A Nanobody on a Ferredoxin Subunit: Interface Swaps, Trial by Trial

The target was the ferredoxin subunit of a non-heme iron oxygenase from a Chloroflexaceae bacterium, possibly a single domain of it. Proteins of this family carry electrons to the oxygenase they serve.

Target sequence: MSPVRVASVADVPEGSAHTVEVNGHTIVIVHAGGAFYALDNTCSHADASLGEGEVDSDEMTIECPLHGSLFSLETGKPRTLPAYEPVATYPVTIENGELFVEYSD

The binder was a nanobody, a single antibody domain that touches its target mainly through three variable loops, CDR1, CDR2 and CDR3, held on a framework. Residues are numbered sequentially along each chain.

Starting nanobody: QVQLQESGGGLVQAGGSLRLSCAGSGRFSDAQTIAWFRQAPGKEREFVSSIIREISKPVYRDSVKGRFTIARDNAANAVYLQMNSLKPEDTAVYYCAAILSIPLRTYWGQGTQVTVSS

Backbone model:
């Protein structure tokens, strides 16, 4: 598996989320607290886009816009109901101002 | 695999200054981001400032913008937070965090107390 370039750092401002397609799968890139995270875009509880949710840089979470469950950016685990199953997370690296995701599957 | 040691906290009068240091070992130099968070008694932890390793770009919480400055010293494996014009509401334990991409993990220091008296 090879890292896939998904965006530039400039495309994802602090406190924002940016969705991308990698091999037919939709992944959300989140910039929170100056760090970048990548997660599956589909909420584990419902067919909703996490990329449309609120980013919280204090708690390092993203909120599912449909049901309000908060997901940890680091682990993909939900912190609040109704979701109780995690979403997948992927490593993000930065090279020369470009974001790369190590996607496998 | 990362050890972090904060220093530079203390008691200061409102309007004063402090400089926090975060010294790291191990994979500290591999971190995507070094960040400062703070937590006051009875309150939720909050993000303060960070710096992205690859582009040395600082980020600040709005309430500290213009008063705090983050900088890094790659040779010393350290990050500093210069805190000016301190206010009582800045009173908290300040934590340094190293956010690694591979493995995806955040390492935290033990914290340093900053107390701002009115």
């Amino acid at each position: 598996m090879s890292p896939v370039r998904v965006a530039s750092v400039a495309d994802v401002p602090e406190g924002s989320a940016h969705t991308v397609e990698v091999n037919g799968h939709t992944i959300v890139i989140v910039h929170a607290g100056g760090a970048f995270y990548a997660l599956d875009n589909t909420c584990s509880h419902a067919d909703a886009s996490l990329g449309e949710g609120e980013v919280d840089s204090d708690e390092m979470t993203i909120e599912c816009p449909l049901h309000g469950s908060l997901f940890s950016l680091e682990t993909g685990k939900p912190r609040t109901l109704p979701a109780y199953e995690p979403v997948a997370t992927y490593p993000v690296t930065i090279e020369n101002g470009e974001l790369f995701v190590e996607y496998s599957d | 695999q990362v050890q972090l040691q904060e220093s530079g906290g203390g008691l200061v009068q409102a309007g004063g200054s402090l400089r926090l240091s975060c010294a790291g070992s191990g994979r500290f130099s591999d971190a995507q981001t070094i960040a400062w968070f703070r937590q006051a008694p009875g309150k939720e932890r909050e993000f303060v400032s960070s710096i992205i390793r690859e582009i040395s770009k600082p980020v600040y919480r709005d309430s500290v913008k213009g008063r705090f400055t983050i900088a890094r010293d790659n040779a010393a494996n350290a990050v500093y937070l210069q805190m000016n014009s301190l206010k009582p509401e800045d009173t908290a334990v300040y934590y340094c965090a190293a956010i690694l991409s591979i493995p995806l993990r955040t390492y935290w220091g033990q914290g340093t107390q900053v107390t701002v008296s009115s």

Every structure and every outcome described here was computed by a structure prediction model; none was measured in the laboratory.

The site on the target combined strands and loops. Gly33 and Gly34 formed a small, flat patch leading into a strand with Ala35, Phe36 and Tyr37. Beside it ran another strand, Val92 to Glu95, followed by Asn96 and Gly97. Acidic residues, including Glu14, Asp58, Glu59 and Glu74, lay around these surfaces.

In the starting model, the binder's CDR1 placed Gln32 and Thr33 on the glycine patch and its neighboring strand. From CDR2, Ile52 lay against Gly34 and Phe36, while Glu54 touched Ile94. CDR3 set Ile99 on Ala35, Ser101 by Val92, Ile102 on Thr93 and Leu104 on Tyr37 and Glu74. Framework residues helped too: Phe47 covered Gly33, and Arg61 formed a salt bridge with Asp58. Each trial below was compared with the parent sequence, the best design at that point.

Trial 1 paired two CDR2 swaps, S50Y and I52L. Together they were expected to hurt binding badly, and the parent sequence stayed. In the parent, Ser50 only grazed the target's Gly33 and Gly34, while Ile52 sat on Gly34 and Phe36. With both swaps in place, the model no longer settled on a way to dock the two proteins. Tyr50 is far larger than serine and may have crowded the glycine patch, but the pair leaves the blame unassigned.

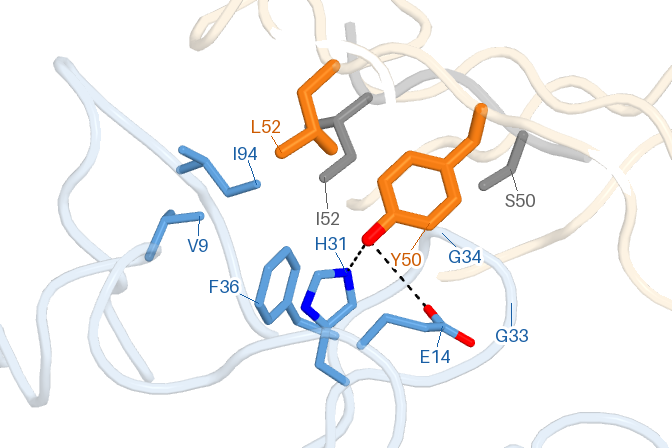
Close-up of S50Y and I52L near target residues Gly33, Gly34 and Phe36, with the old side chains in gray, the new ones in orange and the target's residues in blue. Each close-up shows one of several predicted models, with close polar atoms joined by dashes; the text follows the consensus of the predictions, so the two can differ.

Trial 2 joined T33Y in CDR1 to L104H in CDR3. Predicted binding was much weaker, so neither swap was kept. Thr33 had hydrogen-bonded through its side chain to the backbone of the target's Gly34 and rested on Gly34 and Ala35; Leu104 had covered Tyr37 and Glu74. No dependable arrangement emerged for the double variant. A bulky tyrosine against such small target residues is one plausible problem, though the histidine could equally have contributed.

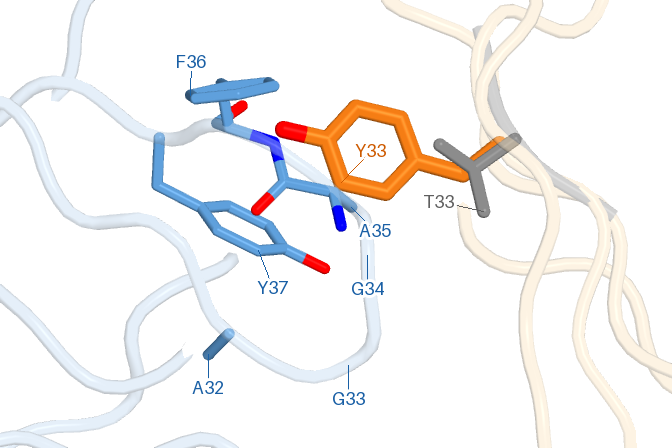
T33Y laid onto the parent's pose, beside target residues Gly33, Gly34 and Ala35.

Trial 3 changed two CDR3 residues, I99T and S101L. The combination was predicted to diminish binding severely, and the parent sequence was unchanged. Ile99 had packed against the target's Ala35, and the side chain of Ser101 had hydrogen-bonded to the backbone of Val92. Leucine cannot make that hydrogen bond, and threonine is more polar than isoleucine, so both contacts may have suffered. The model gave no trustworthy placement from which to tell which mattered more.

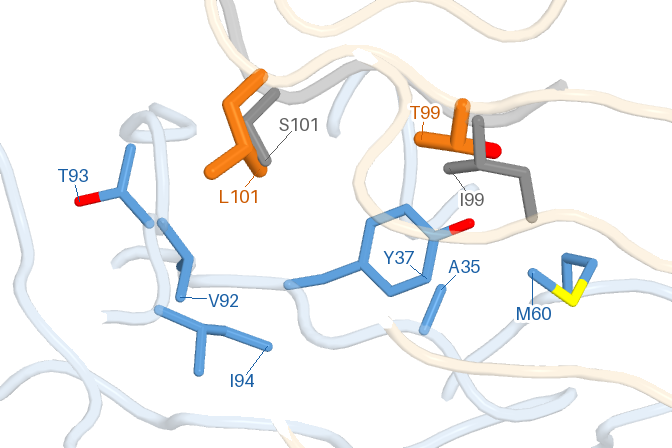
I99T and S101L laid onto the parent's pose, near target residues Ala35, Val92 and Thr93.

Trial 4 tested S101D with R105L, again in CDR3. It was expected to hurt binding by a wide margin, and the parent sequence carried on. Ser101 supplied the hydrogen bond to the backbone of the target's Val92, while Arg105 made only slight contact with Glu74. Asp101 is still polar but adds a negative charge, which may have been unwelcome on this acidic target. The partner swap also removed a positive charge, and the interface could not be placed reliably, so the two effects remain tangled.

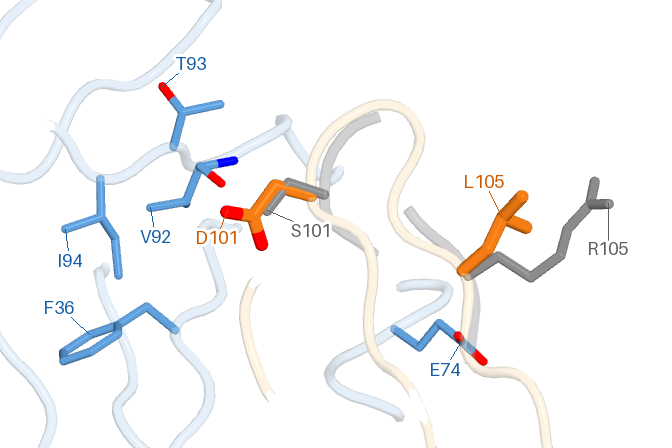
S101D and R105L laid onto the parent's pose, near target residues Glu74, Val92 and Thr93.

Trial 5 made one swap in CDR2, E54D. Predicted binding was plainly weaker, and Glu54 was retained. It had rested against the target's Ile94; Asp54 held no lasting contact. Aspartate keeps the charge but is shorter, so lost reach is a reasonable inference in this pose. Elsewhere, Gln32 lost its hydrogen bond to the backbone of Phe36, and the binder's Phe37 moved off Asp58.

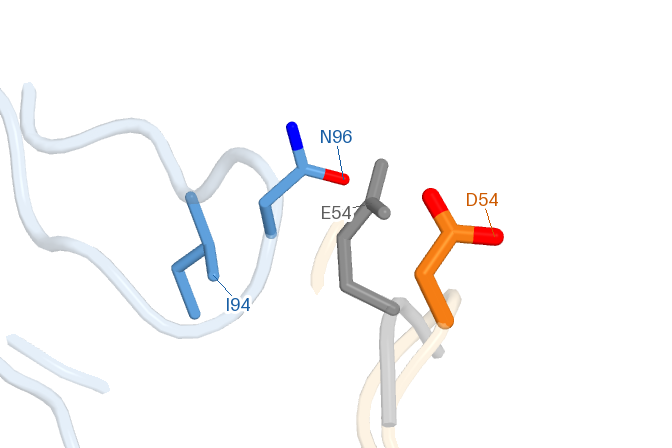
E54D in CDR2, with target residues Ile94 and Asn96.

Trial 6 combined I99L and R105E in CDR3. The pair was predicted to diminish binding greatly, leaving the parent sequence in place. Ile99 had sat on the target's Ala35, and Arg105 had lightly touched Glu74. Replacing arginine with glutamate put a negative charge near the negative Glu74, where repulsion would be expected. That may explain part of the damage, but I99L was never separated from it, and the docked position became uncertain.

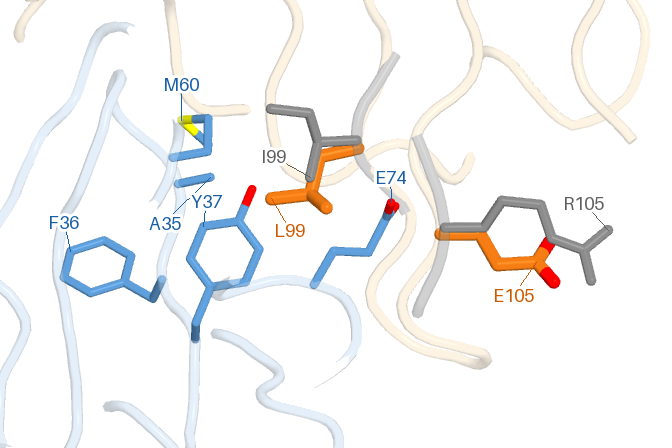
I99L and R105E laid onto the parent's pose, with target residues Ala35, Tyr37 and Glu74.

Trial 7 tried L104W alone in CDR3. Predicted binding fell sharply, and Leu104 stayed. In the parent it covered the target's Tyr37 and Glu74. Tryptophan is also largely hydrophobic, yet the model lost its hold on the complex. Its greater bulk is the likelier difficulty, since the swap did not sacrifice greasy surface.

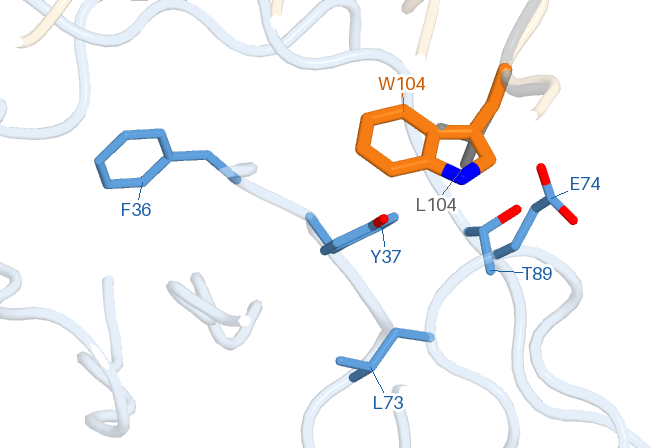
L104W laid onto the parent's pose, near target residues Tyr37 and Glu74.

Trial 8 brought L104P and R105G together in CDR3. Predicted binding was about level with the parent sequence, which was therefore kept. Pro104 gave up Leu104's contacts with the target's Tyr37 and Glu74 and rested on Pro91 instead. Gly105, having no side chain to extend, lost even the slight touch on Glu74. One nonpolar contact may have made up for another, leaving little net change.

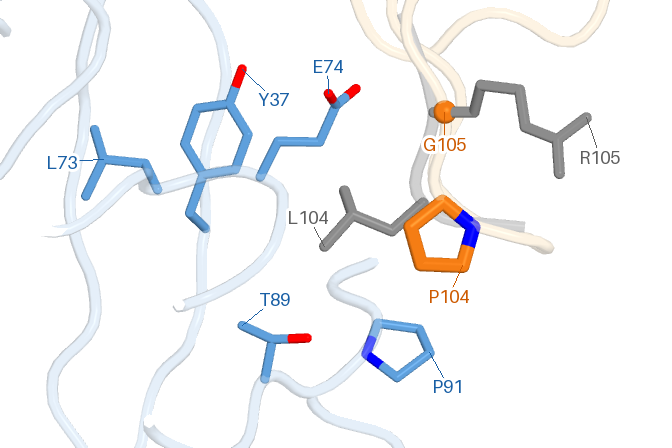
L104P and R105G in CDR3, with target residues Tyr37, Glu74 and Pro91.

Trial 9 put T33S in CDR1 alongside E54D in CDR2. Together they were expected to hurt binding badly, and the parent sequence remained. Thr33 had both hydrogen-bonded to the backbone of the target's Gly34 and packed on Gly34 and Ala35; Glu54 had touched Ile94. The model could not place this pair with any assurance. E54D alone had been less damaging, which suggests that T33S added to the loss. Serine keeps the hydroxyl but lacks threonine's methyl group, so reduced packing is a possible reason.

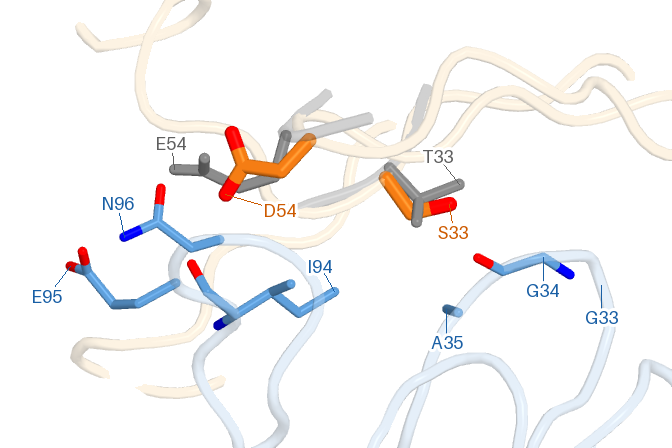
T33S and E54D laid onto the parent's pose, near target residues Gly34, Ala35 and Ile94.

Trial 10 isolated Ser101 of CDR3 with S101M. The swap was predicted to diminish binding strongly, and serine was kept. Its side chain had hydrogen-bonded to the backbone of the target's Val92. Methionine brings a longer, nonpolar side chain without the hydroxyl, so the loss of that bond probably mattered. No firm docking arrangement survived to show what replaced it.

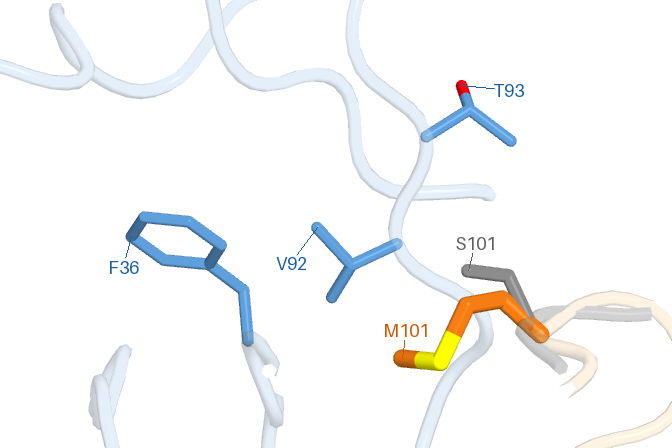
S101M in CDR3, with target residues Phe36, Val92 and Thr93.

Trial 11 made the single CDR1 swap T33E. Predicted binding was far weaker, and the parent sequence was not altered. Thr33 had fitted against the target's Gly34 and Ala35 while hydrogen-bonding to the backbone of Gly34. Glutamate is longer and negatively charged, a poor match in principle for a close fit on small, uncharged residues. The predicted complex lost its definition.

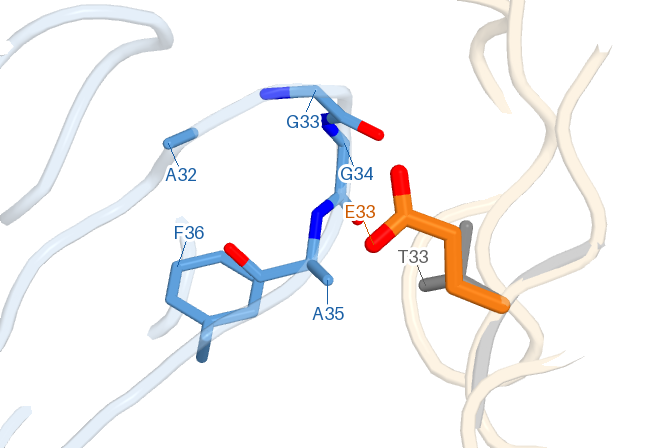
T33E laid onto the parent's pose, near target residues Gly33, Gly34 and Ala35.

Trial 12 paired L104P with R105K in CDR3. This combination was predicted to boost binding clearly, and both swaps entered the parent sequence. Pro104 again traded Tyr37 and Glu74 for Pro91 on the target, while Lys105, like Arg105, only brushed Glu74. Trial 8 had the same proline with Gly105 and came out level, so lysine appears the better partner for it, perhaps through its attraction to the negative Glu74. The gain came despite losses in CDR1: Gln32's hydrogen bond to the backbone of Phe36 and Thr33's packing on Ala35.

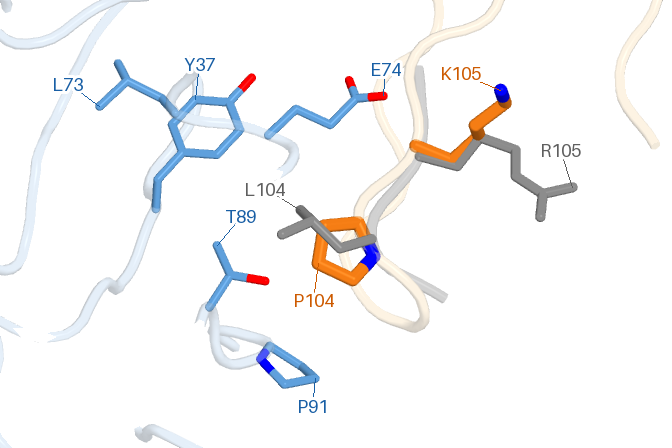
L104P and R105K in CDR3, with target residues Tyr37, Glu74 and Pro91.

Trial 13 returned to CDR2 with S50L. It was expected to hurt binding severely, and Ser50 was retained. Serine had only skimmed the target's Gly33 and Gly34. Leucine is larger and nonpolar, and its size may have disturbed the close approach there. The model found no convincing pose.

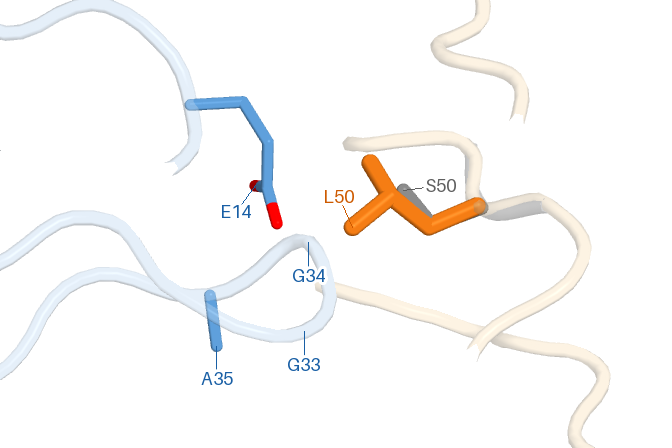
S50L laid onto the parent's pose, near target residues Gly33 and Gly34.

Trial 14 swapped R53W in CDR2. Predicted binding was clearly stronger, so Trp53 joined the parent sequence. Neither Arg53 nor Trp53 held a lasting contact with the target, so direct contact does not explain the gain. Away from the swap, Gln32 packed on the target's Ala35 and Phe36 again and recovered its hydrogen bond to the backbone of Phe36, while Glu54 left Ile94. Why a tryptophan at position 53 would accompany those shifts remains unclear.

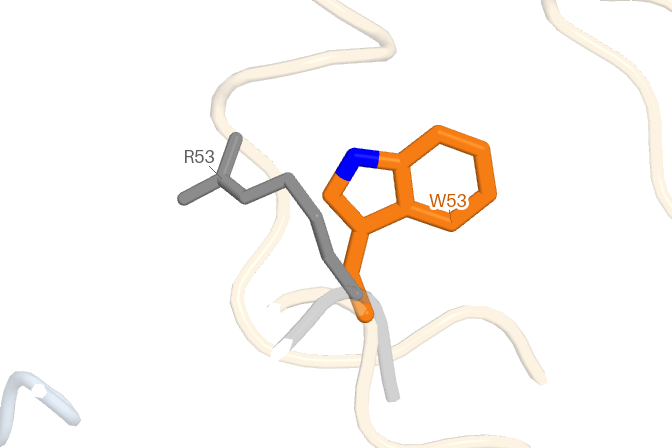
R53W in CDR2, where no target residue lies close enough to be drawn.

Trial 15 revisited CDR2 with E54D in this newer setting. Predicted binding was essentially unchanged, and Glu54 was kept. It now packed on the target's Glu95 and hydrogen-bonded through its side chain to the backbone of Asn96. Asp54 preserved both contacts and added Ile94. The shorter acid evidently reached the target in this pose, unlike in Trial 5, which suggests that the effect of this swap depends on its surroundings.

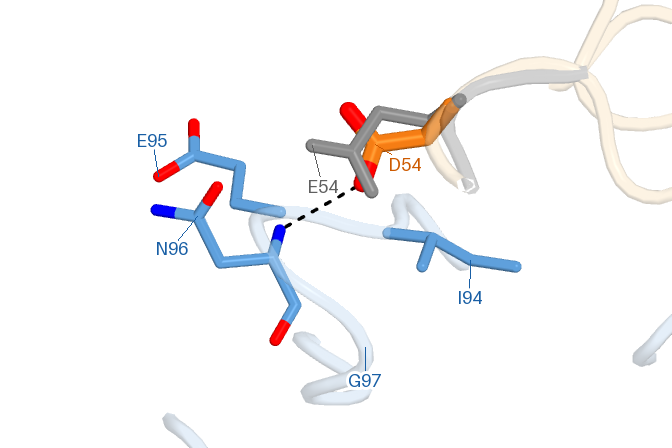
E54D in CDR2, with target residues Ile94, Glu95 and Asn96.

Trial 16 combined A35S in CDR1 with K57S in CDR2. The pair was expected to help binding clearly, and both swaps were carried forward. The binder's Ala35 had barely met the target's Gly33; Ser35 hydrogen-bonded to that glycine's backbone, something alanine's side chain cannot do. Lys57 had grazed Val9, and Ser57 let that contact go. Phe47 also gained packing on Glu14, while Glu46 lost its contact with Asp58. The new hydrogen bond is an attractive explanation, but neither swap was tested alone.

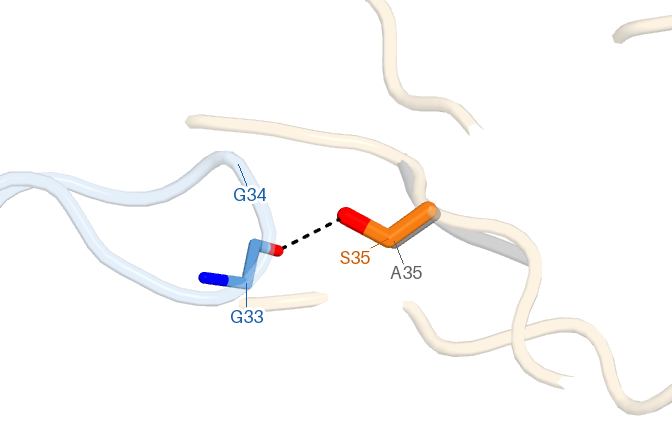
A35S in CDR1, with target residues Gly33 and Gly34.

Trial 17 replaced the acid in CDR2 through E54M. Predicted binding was about the same, and the parent sequence stood. Met54 lost Glu54's packing on the target's Glu95 and its hydrogen bond to the backbone of Asn96; nearby, Ile55 came away from Gly97. Removing a negative charge near Glu95 may have offset those losses, though the contacts alone do not settle it.

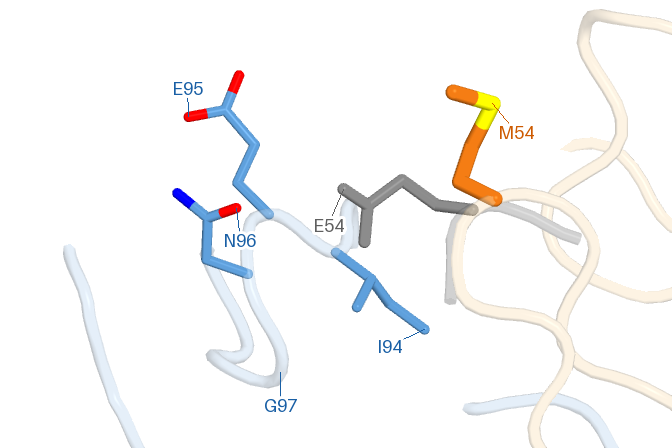
E54M in CDR2, with target residues Ile94, Glu95 and Asn96.

The best design overall was the parent sequence as it stood after Trial 16, carrying A35S, R53W, K57S, L104P and R105K. Its predicted binding was far stronger than the starting nanobody's, with a confidently modelled interface.

Final nanobody: QVQLQESGGGLVQAGGSLRLSCAGSGRFSDAQTISWFRQAPGKEREFVSSIIWEISSPVYRDSVKGRFTIARDNAANAVYLQMNSLKPEDTAVYYCAAILSIPPKTYWGQGTQVTVSS

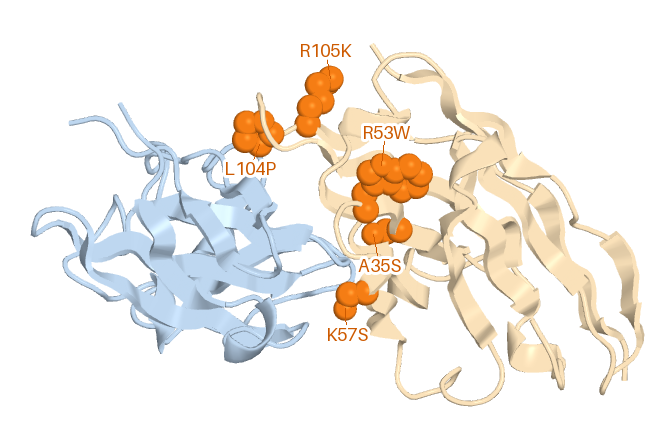
The whole final complex, with the target in pale blue, the binder in pale orange and the side chains that differ from the start as orange spheres.

What this target wants from a binder, as far as the predictions favor anything, begins with a close fit on Gly33, Gly34 and Ala35. Binder position 33 favored threonine, small enough to pack there and able to hydrogen-bond to the backbone of Gly34. Glutamate failed alone, while tyrosine and serine failed in pairs. Position 50 favored serine: leucine fared badly alone, and tyrosine did so beside I52L. Large side chains are best avoided at both. Serine at position 35 looks promising for its bond to Gly33, though its benefit was never separated from K57S.

Along the target's Val92 strand, position 101 favored a small side chain that can hydrogen-bond to the backbone of Val92. Methionine was harmful alone, and leucine and aspartate were harmful in combinations. Ile99 packed on Ala35 and seems prudent to keep, but its swaps were always paired with others.

Near Pro91 and Glu74, the predictions favored proline at 104 with lysine at 105, and disfavored tryptophan at 104. A positive charge at 105 suits the acidic Glu74 in principle; glutamate there is a poor bet, although it was tested only beside I99L. Position 54 was more forgiving. Aspartate hurt in the starting design but was neutral later, as was methionine, so an acid there is not clearly required. Tryptophan at 53 was favored without a contact to explain it.

Several other contacts persisted without being tested by a swap: Gln32 on Phe36, Phe47 over the glycine patch, and Arg61 paired with Asp58. They are sensible features to preserve, but their individual importance remains open.